Scientist: The surface this binder covers is a mostly helical face of an ArsR family transcriptional regulator from Bacillota, along with a loop near its C-terminus. The binder is an 89-residue minibinder.

Target: MKDIWGALADPTRREILTMLQSRDMTAGEITDCFEISGATVSHHLKILREAGLVTAVKEKQTITYSLNTTVLQDFMKNISSFLGRKESGNEE

Starting binder: SDEVERLLKILFKAKDIFEKDPNSLKPAFVYAIIAGHLFKNESLLEKFIEALEEAKKNGDEDAVRKFFEENKDDIDLEKLIEKLEEILQ

Here is the predicted structure of the unmutated complex.
Amino acid sequence: MKDIWGALADPTRREILTMLQSRDMTAGEITDCFEISGATVSHHLKILREAGLVTAVKEKQTITYSLNTTVLQDFMKNISSFLGRKESGNEE
Amino acid sequence: SDEVERLLKILFKAKDIFEKDPNSLKPAFVYAIIAGHLFKNESLLEKFIEALEEAKKNGDEDAVRKFFEENKDDIDLEKLIEKLEEILQ
Repeated sequence: MKDIWGALADPTRREILTMLQSRDMTAGEITDCFEISGATVSHHLKILREAGLVTAVKEKQTITYSLNTTVLQDFMKNISSFLGRKESGNEE
Repeated sequence: SDEVERLLKILFKAKDIFEKDPNSLKPAFVYAIIAGHLFKNESLLEKFIEALEEAKKNGDEDAVRKFFEENKDDIDLEKLIEKLEEILQ
């Protein structure tokens, strides 16, 4: 895993991902939702982007962040496979 | 223990949610909340990830059950379960 565990462990980063599920947002829009500095938000976004959980598109001096749902789905596919193979029980 | 079995049921529910709605963030957040709960001790988080990999390799949840049973005195399982149930409601 490309450090997705560390990227998701922080509750602020999870909240950022929840907001991005609703719509794409700029760093400024994300910062307005929290009582922390813009520098701290930029740090969180860097961690999320390096883990592949968000994508950033620059357009005319504005950077817009989007959720990368494919990375999350792949993460869950890898983890959930152990839960789909019931041991014994009664056979099979 | 009862707490470990309750936690495993939450993990199965998260898997069911993922299968029915792959776009839901809830399944990934279940595992992320576990990771955040364990991160006080980097060794616990690494052991949890190893248990998940072993369970995937073996095709059953026994390695994950064993991890939680062996480390339950170092993990506040009831508090963890409360956080997870809140996410899944």

How do they meet?

Colleague: The target presents hydrophobic side chains, including W5, L8, L17, M76, I79, F82 and L83, alongside polar ones such as R14, Q73 and N78. Four binder helices contribute contacts. All structures and binding outcomes here are computed, not measured.

Scientist: Call the best design at each step the parent sequence. True or false: relative to the starting binder, F12G would favor binding.

Colleague: False; predicted binding is about the same. In the binder's first helix, F12 rests against target L83. Glycine gives that up, and binder P22 also loses touch with target Q73, so these contacts seem dispensable. The parent sequence stays.

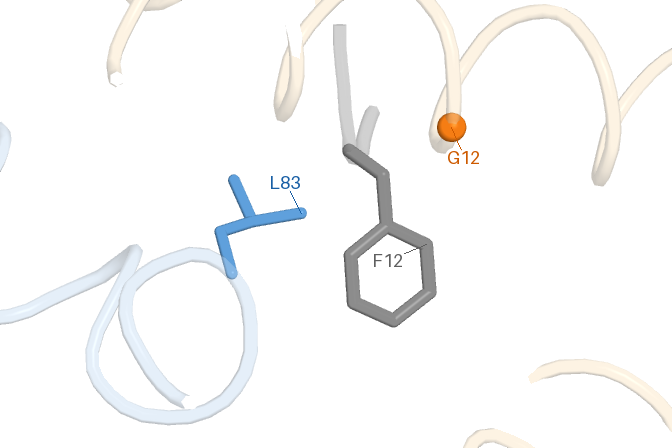
F12G beside target L83, with the old side chain in gray, the new residue in orange and target residues in blue. These views use one predicted model apiece and draw its polar contacts as dashes; the description keeps to bonds found in a majority of the models.

Scientist: Could G36E weaken the interaction with the target?

Colleague: Unlikely; it is predicted to strengthen it greatly. G36, in the binder's second helix, has no steady target contact. Glutamate reaches target A9 and forms a salt bridge with target R14. That charge pairing probably helps, and replacing a flexible glycine may also steady the helix. This mutant becomes the parent sequence.

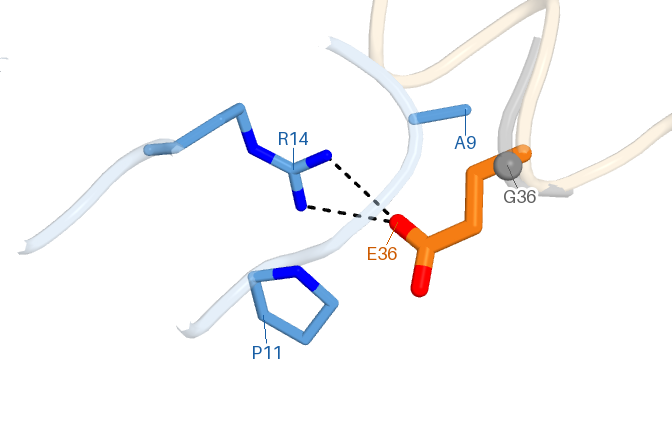
G36E with target A9, P11 and R14.

Scientist: Assess whether the P22S mutant is likely to gain or lose affinity.

Colleague: Likely neither; predicted affinity holds. In a binder loop, P22 touches target Q73 and makes a backbone hydrogen bond to it. Serine keeps this and adds side-chain hydrogen bonding, which may gain little where water competes for the same partners. The substitution is not kept.

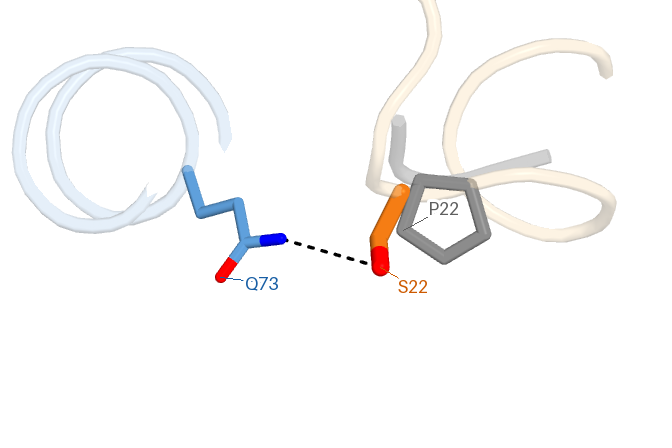
P22S beside target Q73.

Scientist: If F29Q were the only difference from the parent sequence, would binding remain the same?

Colleague: No, it is predicted to fall sharply. F29, in the binder's second helix, lies against target R14 and L17, whereas glutamine only grazes target T18. A polar amide is presumably a poor replacement for a ring next to leucine and the hydrocarbon stem of arginine.

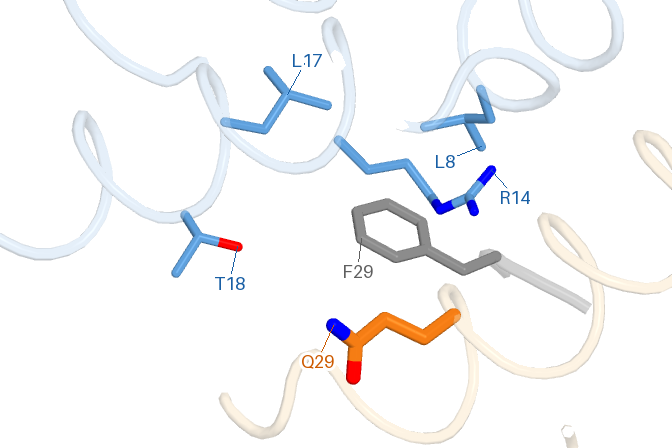
F29Q with target L8, R14, L17 and T18.

Scientist: Does the mutant with F29I, L52V and D60V outperform the parent sequence?

Colleague: No, its modelled binding is far weaker. Binder I29 keeps target R14 but loses L17. In the binder's third helix, V52 keeps target F82 but loses W5. Binder loop residue 60, which only brushes target F82 as aspartate, meets L83 as valine. The whole binder shifts, and its F48 and I49 also leave target W5. Thinner hydrophobic packing may be responsible, but no single substitution can be blamed.

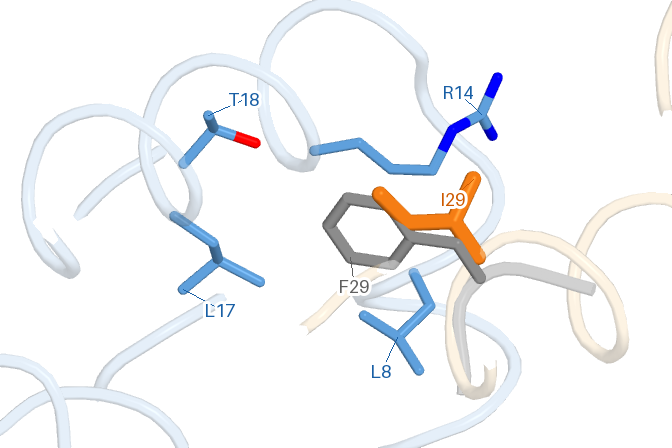
F29I with target L8, R14, L17 and T18.

Scientist: True or false: relative to the parent sequence, Y31L would favor binding.

Colleague: False; it is predicted to disfavor binding strongly. Y31, in the binder's second helix, sits against target W5, M76 and I79. Leucine touches the same residues, so the contacts alone don't explain the loss. Perhaps the broad, flat ring fills this patch better than a branched side chain.

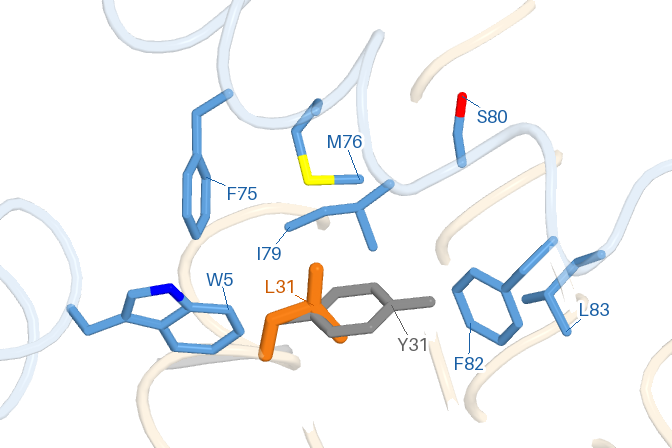
Y31L among target residues including W5, M76 and I79.

Scientist: Could F48V weaken the interaction?

Colleague: Yes, the predicted weakening is large. From the binder's third helix, F48 reaches target W5, while valine makes no steady target contact. The binder shifts, and its I49 and L52 lose W5 too. The large ring may hold together a hydrophobic cluster around that tryptophan.

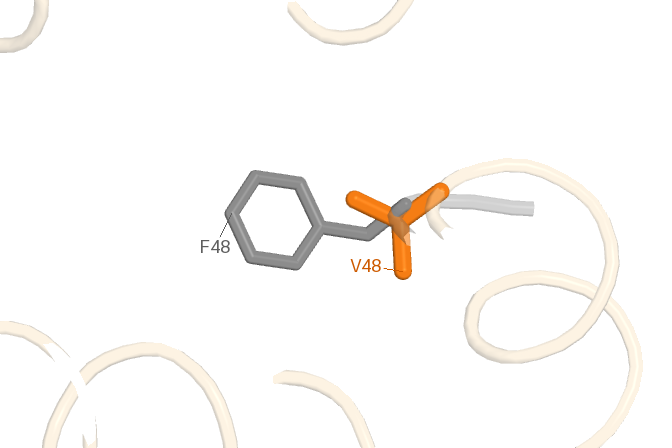
F48V, with the old binder laid onto the new pose and no target residue close enough to be drawn.

Scientist: Assess whether the I33S mutant is likely to gain or lose affinity.

Colleague: Likely neither; computed affinity stays similar. At this position in the binder's second helix, isoleucine and serine both just skim target R14, so there is apparently little packing to lose. The parent sequence keeps I33.

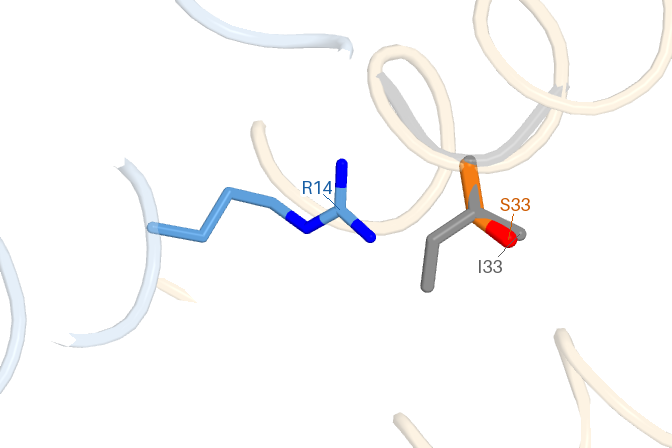
I33S beside target R14.

Scientist: If F18D were the only change, would binding remain the same?

Colleague: No, it is expected to decrease. F18, in the binder's first helix, spans target Q73, M76 and K77. Aspartate retains only M76, and binder P22 loses its hold on target Q73. A short, charged side chain probably covers this stretch poorly, and no salt bridge to target K77 appears in compensation.

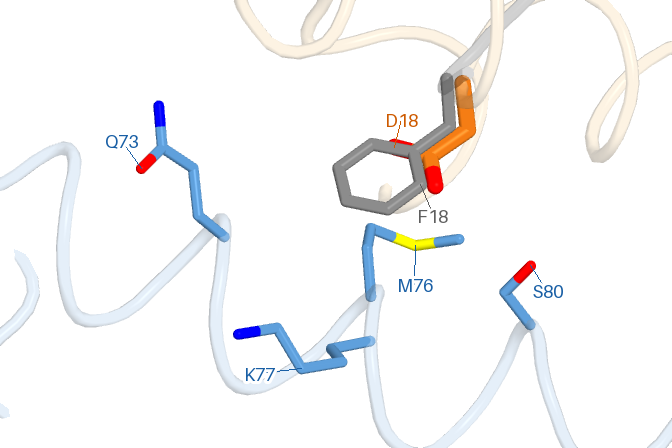
F18D with target Q73, M76, K77 and S80.

Scientist: Does the K56T mutant outperform the parent sequence at binding?

Colleague: No, they are predicted to perform alike. K56, in the binder's third helix, hydrogen-bonds to target N78 and leans on S81. Threonine loses the S81 contact but bonds to the backbone of target N78, which may be a roughly even exchange. Lysine stays.

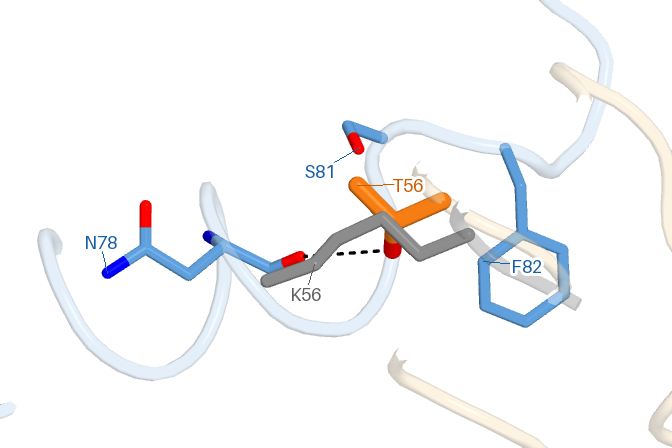
K56T with target N78, S81 and F82.

Scientist: True or false: F29S would favor binding over the parent sequence.

Colleague: False; predicted binding is much weaker. The binder's phenylalanine covers target R14 and L17, but serine makes no lasting contact, and binder A28 loses target F75. As with glutamine, a polar residue here seems to remove useful nonpolar packing.

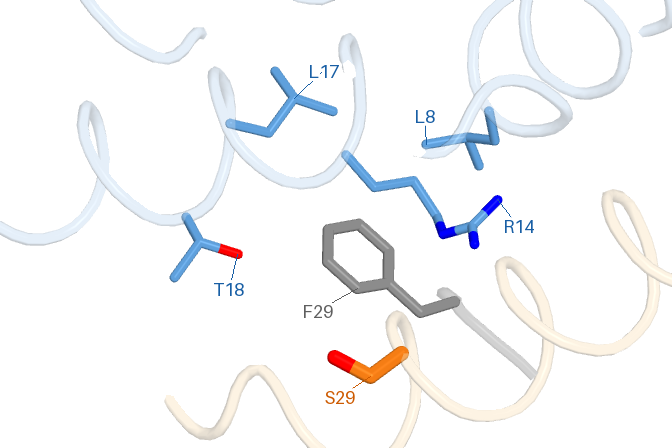
F29S with target L8, R14, L17 and T18.

Scientist: Could Y31W, A32Y and G59W together weaken the interaction?

Colleague: Yes, they are predicted to weaken it severely. In the parent sequence, Y31 meets target W5, M76 and I79, A32 meets target L8, and loop residue G59 grazes target F82 and G84. The mutant cannot be placed reliably on the target, so its contacts are unknown. Crowding is plausible, since every replacement is larger, but their effects cannot be separated.

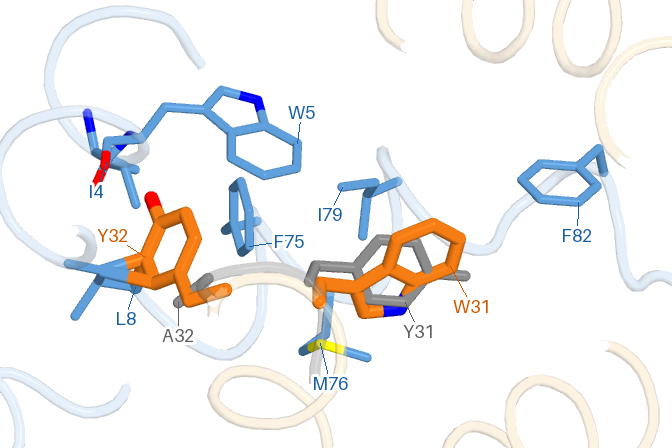
Y31W and A32Y with target residues including W5, L8, M76 and I79.

Scientist: Assess whether a mutant combining F18V, Y31F and D60A is likely to gain or lose affinity.

Colleague: Likely to lose a great deal, by the prediction. Binder V18 keeps target M76 and K77 but loses Q73. Binder F31 keeps target W5 and I79 but loses M76. Binder residue 60 remains marginal to the interface. Reduced coverage of that target helix may matter, though this does not isolate the role of the tyrosine hydroxyl.

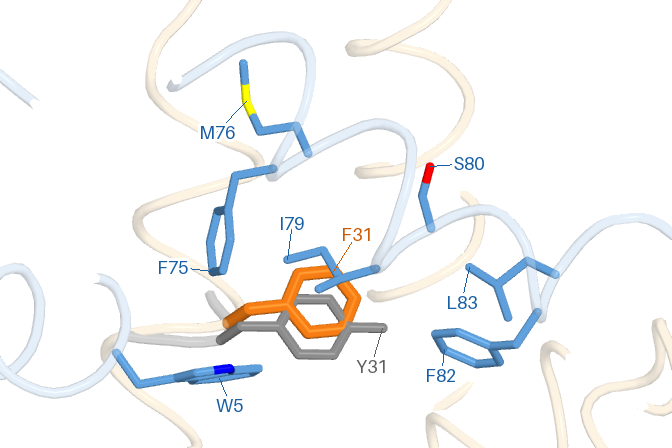
Y31F among target residues including W5, M76 and I79.

Scientist: If E36L were the only difference from the parent sequence, would binding remain the same?

Colleague: No, modelled binding drops steeply. Leucine still touches target A9 but cannot form the salt bridge with target R14. Because leucine also suits a helix, this suggests that the binder's glutamate contributes mainly through its charge, beyond simply replacing glycine.

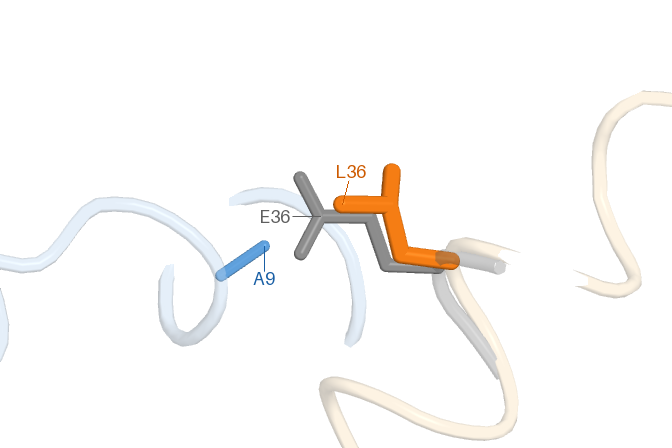
E36L beside target A9, with the old binder laid onto the new pose.

Scientist: Does the mutant with N23D, Y31K and E53K outperform the parent sequence?

Colleague: No, it is predicted to underperform by a wide margin. In the parent sequence, loop residue N23 hydrogen-bonds to target Q21 and Q73, Y31 covers the hydrophobic patch, and E53 in the third helix has no steady target contact. No dependable arrangement emerges for the mutant. Burying lysine's charge among target W5, M76 and I79 could be costly, but the other substitutions may contribute.

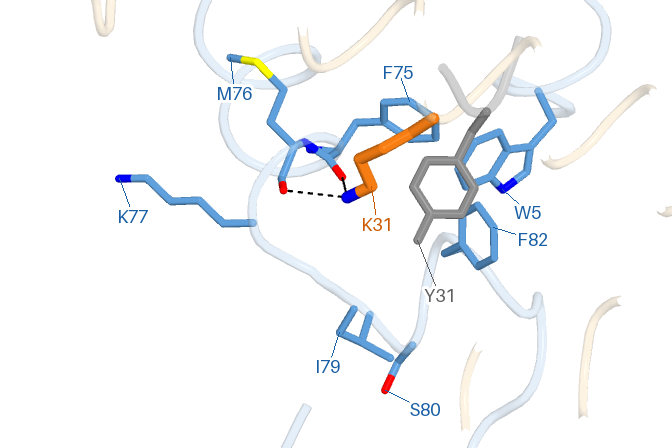
Y31K with target residues including W5, M76 and I79.

Scientist: True or false: F12W, A32W and D60M together would favor binding.

Colleague: False; they are expected to disfavor it strongly. Binder W12 still meets target L83, and binder M60 still only brushes target F82. Binder residue 32 goes from touching target L8 to pressing against W5 through A9 and R14, while binder F29 loses target L17. The added contacts may reflect crowding more than good fit, although A32W is not isolated here.

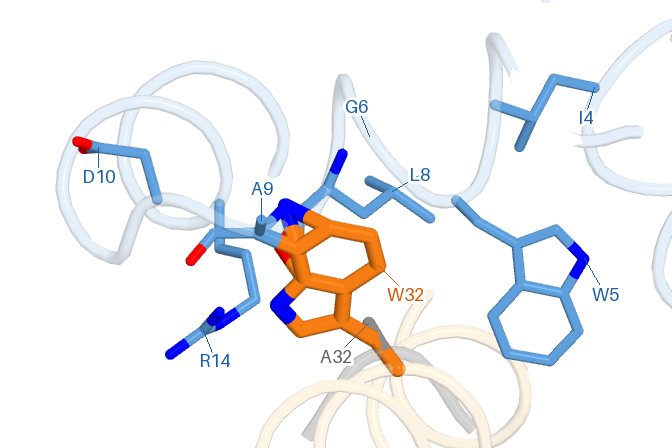
A32W with target residues including W5, L8, A9 and R14.

Scientist: Could A32G weaken the interaction?

Colleague: Unlikely; predicted binding improves. In the binder's second helix, alanine rests on target L8, while glycine only skims L8, A9 and R14. Binder F29 now reaches target L8 and binder Y31 reaches target F75, although binder A28 loses F75 and binder K56 loses its hydrogen bond to target N78. Removing the methyl group may let the neighboring rings settle more closely. This mutant becomes the parent sequence.

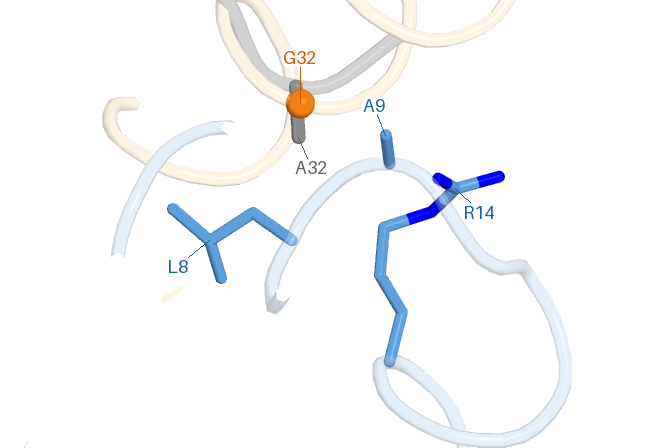
A32G with target L8, A9 and R14.

Scientist: Assess whether adding F12E, F39S and L52V is likely to raise or lower affinity.

Colleague: Likely to raise it, according to the prediction. Binder residue 12 goes from resting on target L83 to grazing L83 and G84. Residue 39, in the binder's second helix, has no steady target contact either way. Binder V52 trades target W5 for I79 and keeps F82. Elsewhere, binder K15 gains a hydrogen bond to the backbone of target L83, and binder K56 regains its bond to target N78. These adjustments may explain the gain, but no substitution earns the credit alone. All three enter the parent sequence.

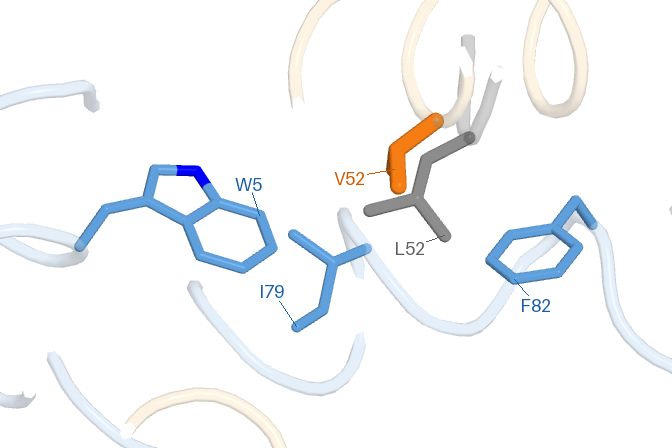
L52V with target W5, I79 and F82.

Scientist: If F29I were the only difference from this parent sequence, would binding remain the same?

Colleague: Yes, it is predicted to stay about the same. Binder F29 contacts target L8, R14 and L17, while isoleucine keeps only R14, and binder Y31 loses target F75. The contacts don't explain this tolerance. Unlike glutamine and serine, isoleucine preserves nonpolar packing against target R14, which may suffice in this background. Phenylalanine stays.

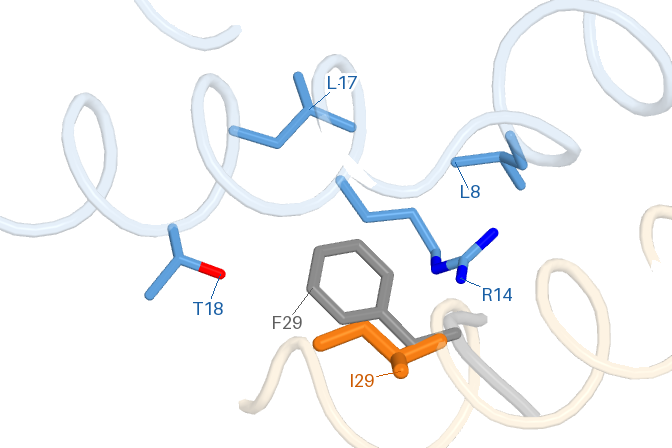
F29I with target L8, R14, L17 and T18.

Scientist: Which design ranks best overall?

Colleague: The one carrying F12E, A32G, G36E, F39S and L52V. Its predicted binding is far better than the starting binder's, and its interface is modelled with confidence.

Final binder: SDEVERLLKILEKAKDIFEKDPNSLKPAFVYGIIAEHLSKNESLLEKFIEAVEEAKKNGDEDAVRKFFEENKDDIDLEKLIEKLEEILQ

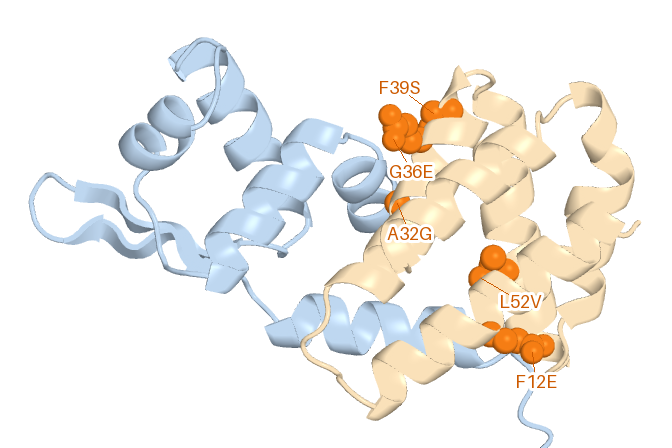
The whole final complex, with the target in pale blue, the binder in pale orange and side chains that differ from the start as orange spheres.

Scientist: So what does this target want from a binder?

Colleague: The predictions favor a closely fitted hydrophobic interface with a charge partner for target R14, supplied by glutamate at binder position 36. They favor tyrosine at binder position 31 against target W5, M76 and I79, phenylalanine at 48 against target W5, and phenylalanine over aspartate at 18 across target Q73, M76 and K77. Binder position 29 appears to need a hydrophobic side chain, with isoleucine matching phenylalanine in the final background. Position 32 does best with glycine, and valine at 52 is favored only as part of a combination.

On the binder, the predictions tolerate glycine at 12, serine at 22 or 33, and threonine at 56. They argue against polar residues at 29, leucine at 31 or 36, and valine at 48. Bulky rings at 32 and a charge at 31 also look worth avoiding, though that evidence comes only from combined substitutions.